# Tuning a nanobody against a Sphingomonas DUF4160 protein

The target was a DUF4160 domain-containing protein from Sphingomonas, possibly just one domain of it: MPTVLRLHGLRFMIFLDDHAPAHVHVFGDGEAKVEIGGDGRSPRMIYAEGLSGAMQRRALAAVAQNQTMLLMKWVEIHDRAD

The starting binder was a 122-residue nanobody: QVQLVETGGGLVQPGGSLRLSCTASGFISINSLEYWVRQAPGKGLEWLSGILVISGDPSYARSVKGRFTISRDNAKNTLYLQMNSLQPDDTAVYFCVKVDFLRDTGGYLGYWGQGTQVTVSS

Predicted complex (target, then binder):
């Protein structure tokens, strides 16, 4: 389980079997799926359940502040030829 | 299609510095992520540092933060890695990678350079 970021009591994970577009899974008191975005595109909430509006905003802000690292981790994980 | 050529590798003494360059040619997209990885003998790939081309937002692996600096000359489509305080365990083949984002599908296309050898030895 590749946790790639921990902030605000949230765990951000990229799964090996995920598909484009680049996204992260967020786990806390609930769960969410956030599209990371790209150069010139902001992160977007795909799905959220059991997370407060405040926690959803924190998740989006965390992805935005770490966009370069998260995109690099996404590519690293999904370019493996195993 | 894009071609990437790395230069700037070589032999350097411990504590020394090198600057790697990676020049892109062909159809150049600025909606992209560019980064450096390395592979030491008998080891897997290690991500080092990357940059988003439009924003210029850099990121660093913890192992190289403070010693390595990524930068880009947009006019020359050239990515740089300034490596300072080099030690023997920095010995590896260094690759640049360019990832172009596809707006239609949300996917990406990845391109790799041929690699350049860096050897740190006294």
């Amino acid at each position: 389980m590749p946790t790639v970021l921990r902030l605000h009591g949230l765990r951000f994970m990229i799964f090996l079997d995920d598909h484009a577009p680049a996204h992260v899974h967020v786990f806390g008191d609930g769960e969410a799926k956030v599209e990371i975005g790209g150069d010139g595109r902001s992160p977007r909430m795909i799905y959220a359940e059991g997370l407060s509006g405040a926690m959803q905003r924190r998740a989006l802000a965390a992805v935005a502040q770490n966009q370069t690292m998260l995109l690099m981790k996404w590519v690293e994980i999904h370019d493996r030829a195993d | 299609q894009v071609q990437l050529v790395e230069t700037g590798g070589g032999l350097v003494q411990p504590g020394g510095s090198l600057r790697l360059s990676c020049t892109a040619s062909g159809f150049i997209s600025i909606n992209s992520l560019e980064y450096w990885v390395r592979q030491a003998p008998g080891k897997g790939l290690e991500w080092l540092s990357g940059i988003l081309v439009i924003s210029g937002d850099p990121s660093y692996a913890r192992s190289v933060k403070g010693r390595f600096t990524i930068s880009r000359d947009n006019a020359k489509n050239t990515l740089y890695l300034q490596m300072n305080s080099l030690q023997p365990d920095d010995t590896a083949v260094y690759f640049c990678v360019k990832v172009d984002f596809l707006r239609d599908t949300g996917g990406y296309l990845g391109y790799w350079g041929q690699g350049t050898q860096v050897t740190v030895s006294s």

The site combined a helical stretch of the target, from Ala64 to Asp79, with loops at Ala20 to Ala22 and Gly38 to Arg41. Residues are numbered sequentially along each chain, without an antibody numbering scheme.

All structures and outcomes here came from computational prediction, and none was measured. Each mutant was built on and compared with the best design so far, called the template.

## 1. L52S

The first swap replaced the binder's Leu52, in CDR2, with a small, polar serine. The starting nanobody had no reliable placement on the target, so the leucine had no assignable partners. The result was a predicted loss. The mutant could not be placed either, leaving no contacts to explain it.

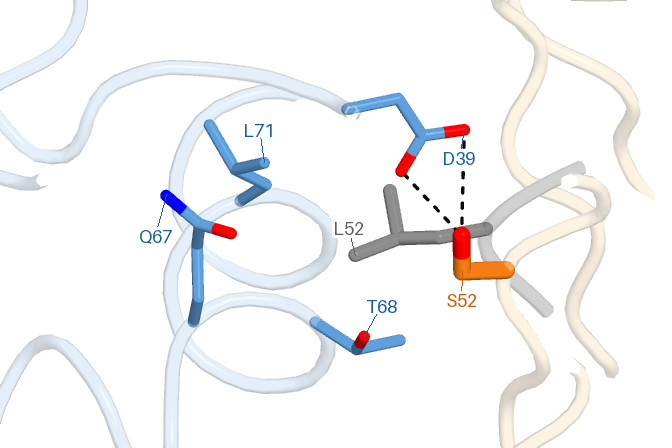
The L52S swap, with the old side chain in gray, the new one in orange and target residues Asp39, Gln67, Thr68 and Leu71 in blue. These views use one predicted model apiece and draw its polar contacts as dashes; only those that persist from model to model count as bonds in the text.

## 2. F101M

In CDR3, Phe101, whose partners were equally uncertain, became methionine. Predicted affinity stayed about level. Trading an aromatic ring for a flexible hydrophobic chain left the binding mode unresolved, and the starting design remained the template.

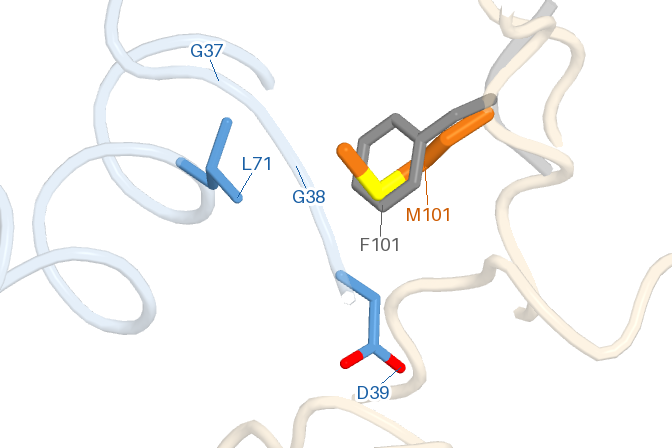
The F101M swap with target residues Gly37, Gly38, Asp39 and Leu71.

## 3. G110K

Gly110, another CDR3 residue without defined contacts, became lysine. This mutant was predicted to bind more tightly and became the template. The nanobody now had a credible position, with Lys110 lying against the target's Val75 and Asp79 and forming a salt bridge to the latter. Lysine probably suited the spot because its aliphatic stem could cover the valine while its charged tip reached the carboxylate.

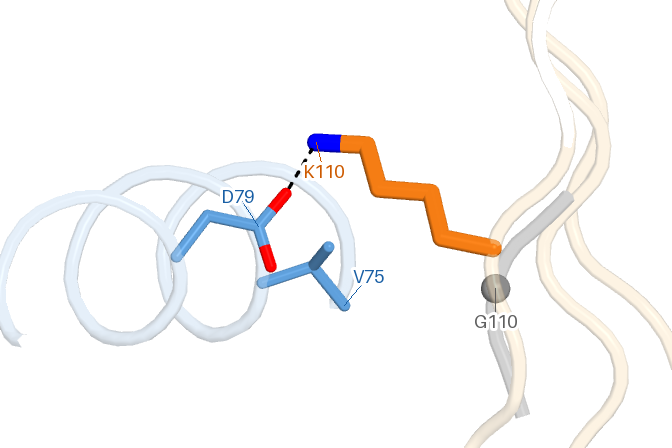
The G110K swap with target residues Val75 and Asp79.

## 4. I54F

Ile54 in CDR2 rested against the target's Asp39 and made a backbone hydrogen bond to it. Swapping in phenylalanine made little difference to predicted binding. The ring touched Asp39 and Gly40, and the binder's Leu52 picked up the target's Gln67, but the backbone bond disappeared. These changes may have offset one another.

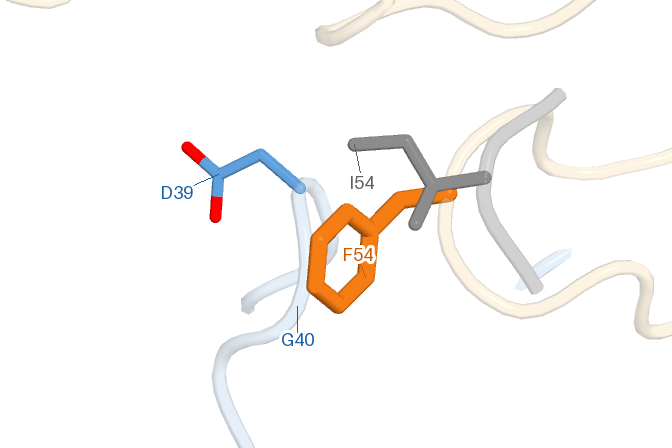
The I54F swap with target residues Asp39 and Gly40.

## 5. I54L

The same isoleucine, with its packing and backbone bond to the target's Asp39, next became leucine. Predicted affinity was essentially unchanged. Leucine preserved both interactions, suggesting that side-chain branching mattered little. Elsewhere in the binder, Val53 gained a backbone bond to Asp39, Ser32 lost one, and Leu52 reached the target's Gln67.

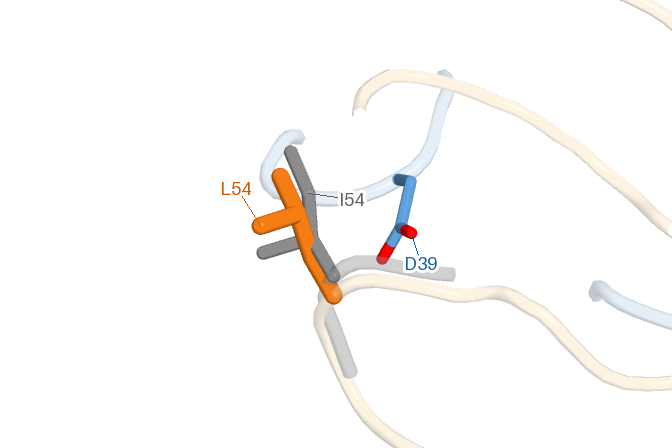
The I54L swap beside the target's Asp39.

## 6. S55I

Ser55 in CDR2, also bonded through its backbone to the target's Asp39, became isoleucine. The swap was predicted to weaken binding. Yet Ile55 kept the bond and added packing against Asp39, while the binder's Val53 gained a backbone bond to that aspartate and Leu52 met the target's Gln67. These contacts did not explain the loss, though a hydrophobic group beside a carboxylate may have carried a desolvation cost.

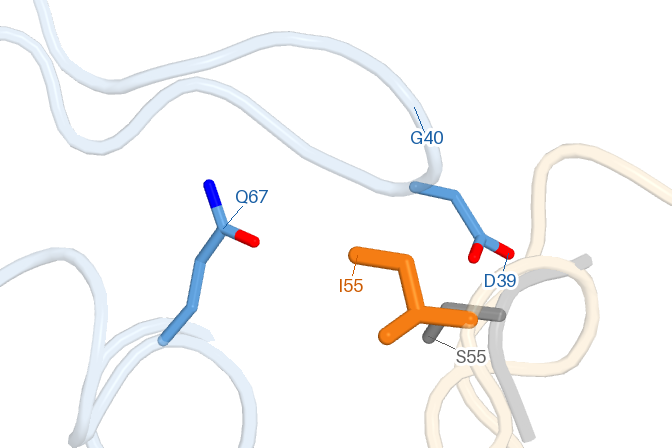
The S55I swap with target residues Asp39, Gly40 and Gln67.

## 7. G50D

Gly50 in CDR2, which only grazed the target's Thr68, became aspartate. Predicted affinity fell sharply, and the nanobody could no longer be placed with confidence. Most likely there was too little room for this side chain, particularly with a charge that would be costly to bury.

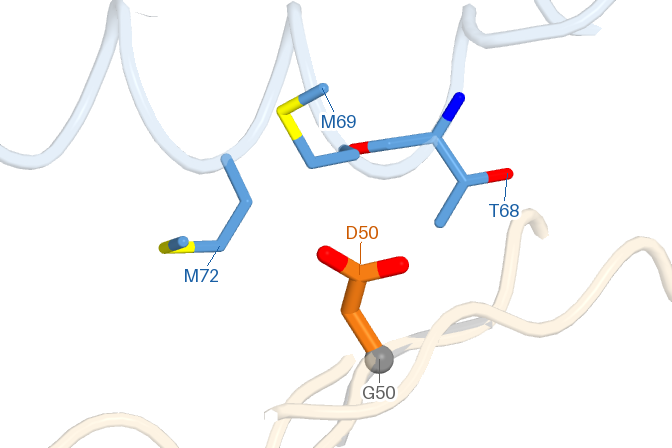
The G50D mutant laid onto the earlier design's pose, with target residues Thr68, Met69 and Met72.

## 8. Y108H

Tyr108 in CDR3 leaned on the target's Val75 and hydrogen-bonded to Asp79. With histidine in its place, the mutant was predicted to bind about as well as the template. The smaller polar ring reproduced both contacts and seemed an adequate substitute, although the binder's Ser32 lost its backbone bond to the target's Asp39.

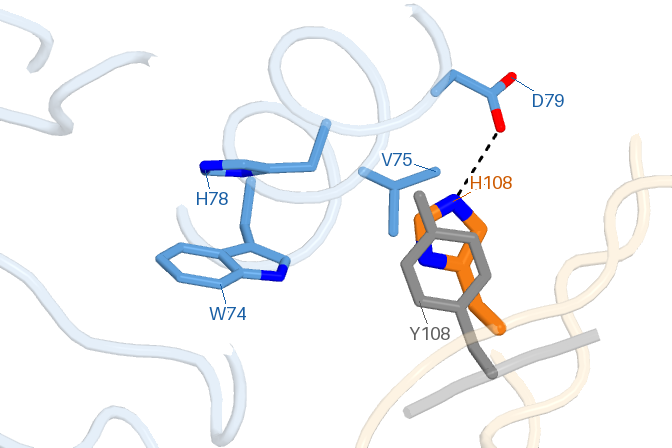
The Y108H swap with target residues Trp74, Val75, His78 and Asp79.

## 9. L52F

In the current template, Leu52 sat between the target's loop and helix, touching Asp39, Thr68 and Leu71. Enlarging it to phenylalanine brought a predicted loss. The ring added the target's Gly38 and Gln67 to those partners, and the binder's Ser55 gained a hydrogen bond to Asp39. However, the binder's Ser32 and Asp57 lost their backbone bonds to Asp39 and Thr68, respectively. Since serine had also fared worse, the position probably favored a medium-sized hydrophobic side chain.

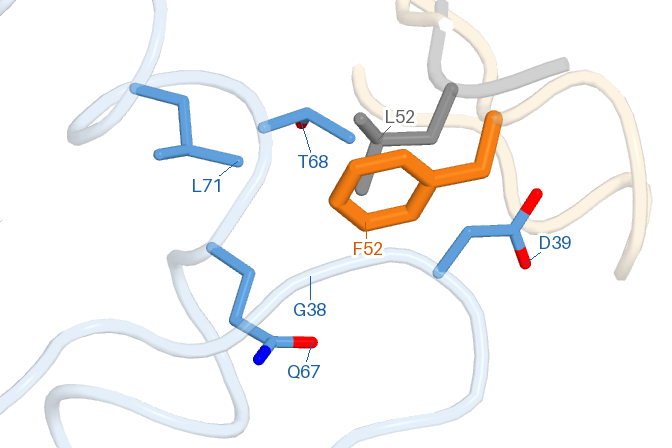
The L52F swap with target residues Gly38, Asp39, Gln67, Thr68 and Leu71.

## 10. I54P

Proline replaced Ile54, which still had its packing and backbone bond to the target's Asp39. Predicted affinity hardly moved. Pro54 made no persistent target contact, and the binder's Ser32 lost its backbone bond to Asp39. With phenylalanine, leucine and proline all tolerated, position 54 appeared to contribute little.

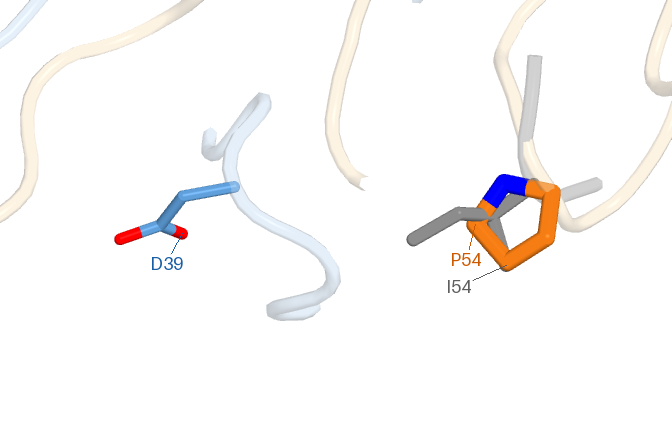
The I54P swap beside the target's Asp39.

## 11. S32A

Ser32 in CDR1, with its backbone bond to the target's Asp39, became alanine. The swap was roughly neutral for predicted binding. Ala32 merely brushed the aspartate, so the bond looked dispensable, consistent with its absence from several earlier neutral mutants. The template still carried only G110K.

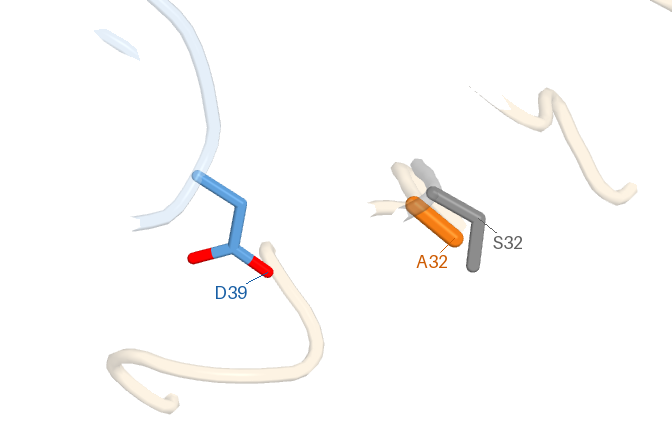
The S32A swap beside the target's Asp39.

## 12. S59Y

Ser59 in CDR2, which lay against the target's Thr68 and Met69, became tyrosine. Predicted affinity rose, and the swap joined G110K in the template. Tyr59 kept both partners and extended to Met72. The binder's Trp47, Leu52 and Arg103 also gained contacts with the target's Glu76, Gln67 and Arg41, respectively, while Ser32 lost its backbone bond. Aromatic rings pack well against methionine, so fuller coverage of this hydrophobic patch was a likely reason.

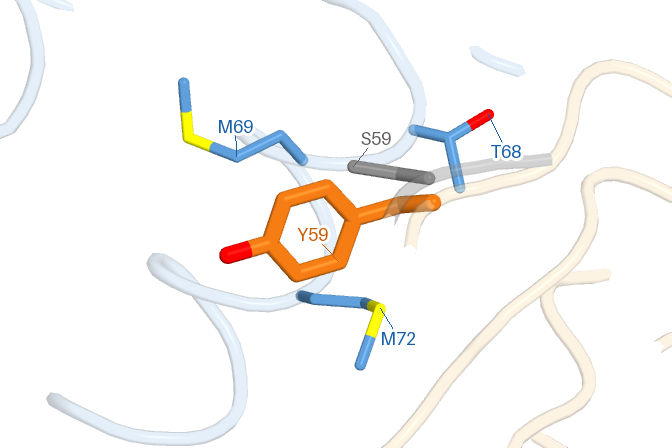
The S59Y swap with target residues Thr68, Met69 and Met72.

## 13. Y108F

Tyr108, by now contacting only Val75 on the target, lost its hydroxyl in a swap to phenylalanine. No appreciable change in binding was predicted. Phe108 touched the target's Trp74, Val75, His78 and Asp79, while the binder's Arg103 parted from the target's Arg41. Together with the histidine result, this suggested that different aromatic rings served about equally well.

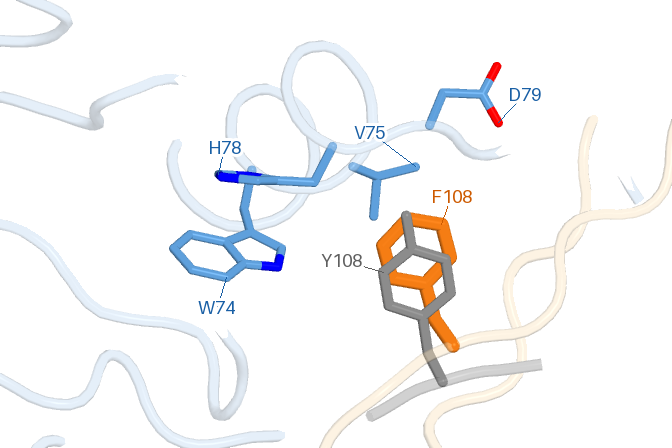
The Y108F swap with target residues Trp74, Val75, His78 and Asp79.

## 14. D57Q

Asp57 in CDR2 held the target's Thr68 through backbone and side-chain hydrogen bonds. Changing it to glutamine gave a predicted gain, and this mutant became the template. Gln57 retained those bonds and added others to the target's backbone at Ala64, Gln67 and Thr68. Glutamine reaches farther and, unlike a carboxylate, can donate hydrogen bonds to backbone carbonyls, which probably accounted for the improvement.

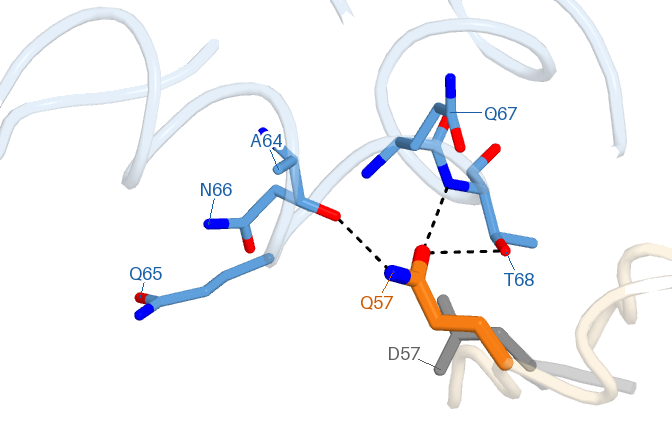
The D57Q swap with target residues Ala64 through Thr68.

## 15. L33F

Leu33 in CDR1, nestled against the target's Leu71 and Met72, became phenylalanine. The mutant was predicted to bind far more weakly, and no dependable complex emerged. Both side chains are hydrophobic, so the likely problem was shape, with the larger, rigid ring unable to fit against the helix.

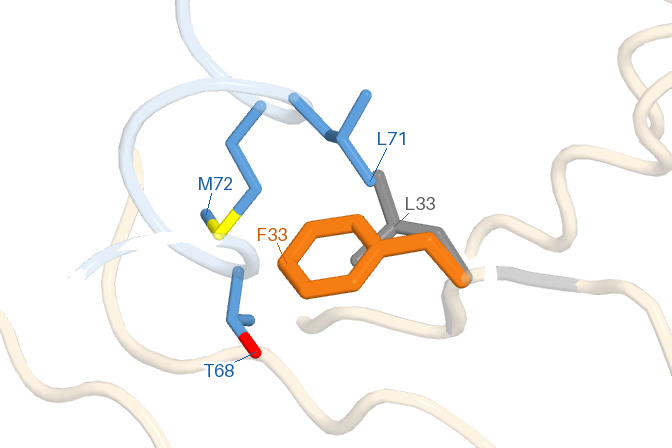
The L33F mutant laid onto the earlier design's pose, with target residues Thr68, Leu71 and Met72.

## 16. G106S

Gly106 in CDR3 skimmed the target's Ala20, Pro21 and Ala22. With serine there, predicted affinity fell. Ser106 kept only a glancing contact with Ala20, although the binder's Tyr108 regained its hydrogen bond to the target's Asp79. Such light contacts explained little, but glycine may have allowed a loop shape that serine disfavored.

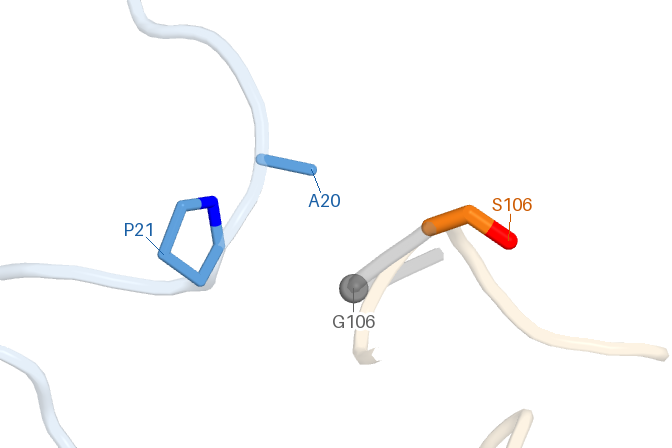
The G106S swap with target residues Ala20 and Pro21.

## 17. Q57N

Gln57, hydrogen-bonded to the target's Ala64, Gln67 and Thr68, was shortened to asparagine. This was predicted to weaken binding. Asn57 kept only its own backbone bond to Thr68, while the binder's Phe101 gained a contact with the target's Gly38. Aspartate and asparagine are both a methylene shorter than glutamine, so an amide alone was apparently insufficient without the reach.

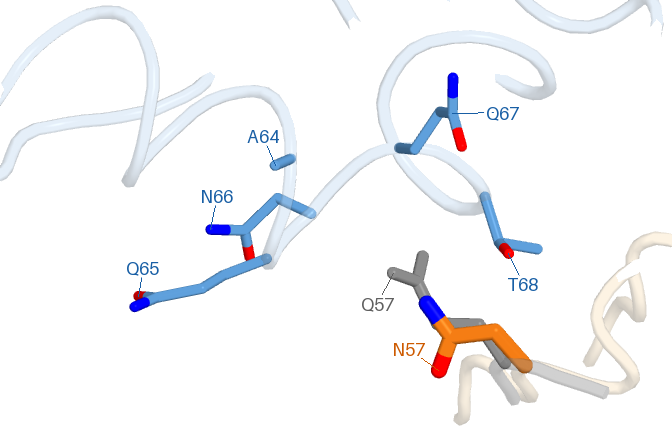
The Q57N swap with target residues Ala64 through Thr68.

## The resulting design and what the target favored

The best design was the mutant from trial 14, carrying G110K, S59Y and D57Q: QVQLVETGGGLVQPGGSLRLSCTASGFISINSLEYWVRQAPGKGLEWLSGILVISGQPYYARSVKGRFTISRDNAKNTLYLQMNSLQPDDTAVYFCVKVDFLRDTGGYLKYWGQGTQVTVSS

It had a confidently modelled interface and was predicted to bind far more tightly than the starting nanobody.

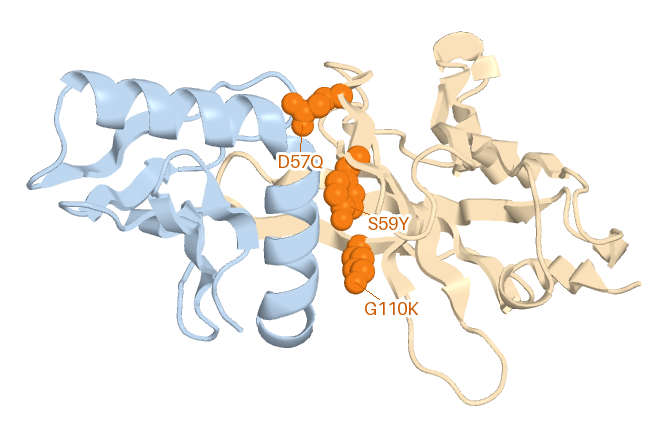
The whole final complex, with the target in pale blue, the binder in pale orange and the side chains changed by D57Q, S59Y and G110K as orange spheres.

The predictions favored a binder that covered the hydrophobic face of the target's helical stretch and made polar contacts at both ends. At one end, binder position 57 did best with glutamine, long enough to bond to the target's backbone. At the other, lysine at 110 paired with the target's Asp79. Between them, tyrosine at 59 covered the target's Met69 and Met72, while leucines at 33 and 52 fitted around Leu71. The binder's Tyr35, Trp47, Val99 and Phe101 completed this surface, though their contributions were not tested in the settled complex.

The target's Asp39 loop was held largely through backbone hydrogen bonds. Binder position 54 there accepted varied side chains, position 32 accepted alanine, and over by the helix, position 108 accepted each aromatic ring tried.

The predictions argued against phenylalanine at 33 or 52, serine at 52, isoleucine at 55 and shorter side chains at 57. They also favored keeping glycine over aspartate at 50 and over serine at 106. Extra contacts alone were a poor guide, and the predicted gains came where a side chain's length and chemistry appeared to match the target surface facing it.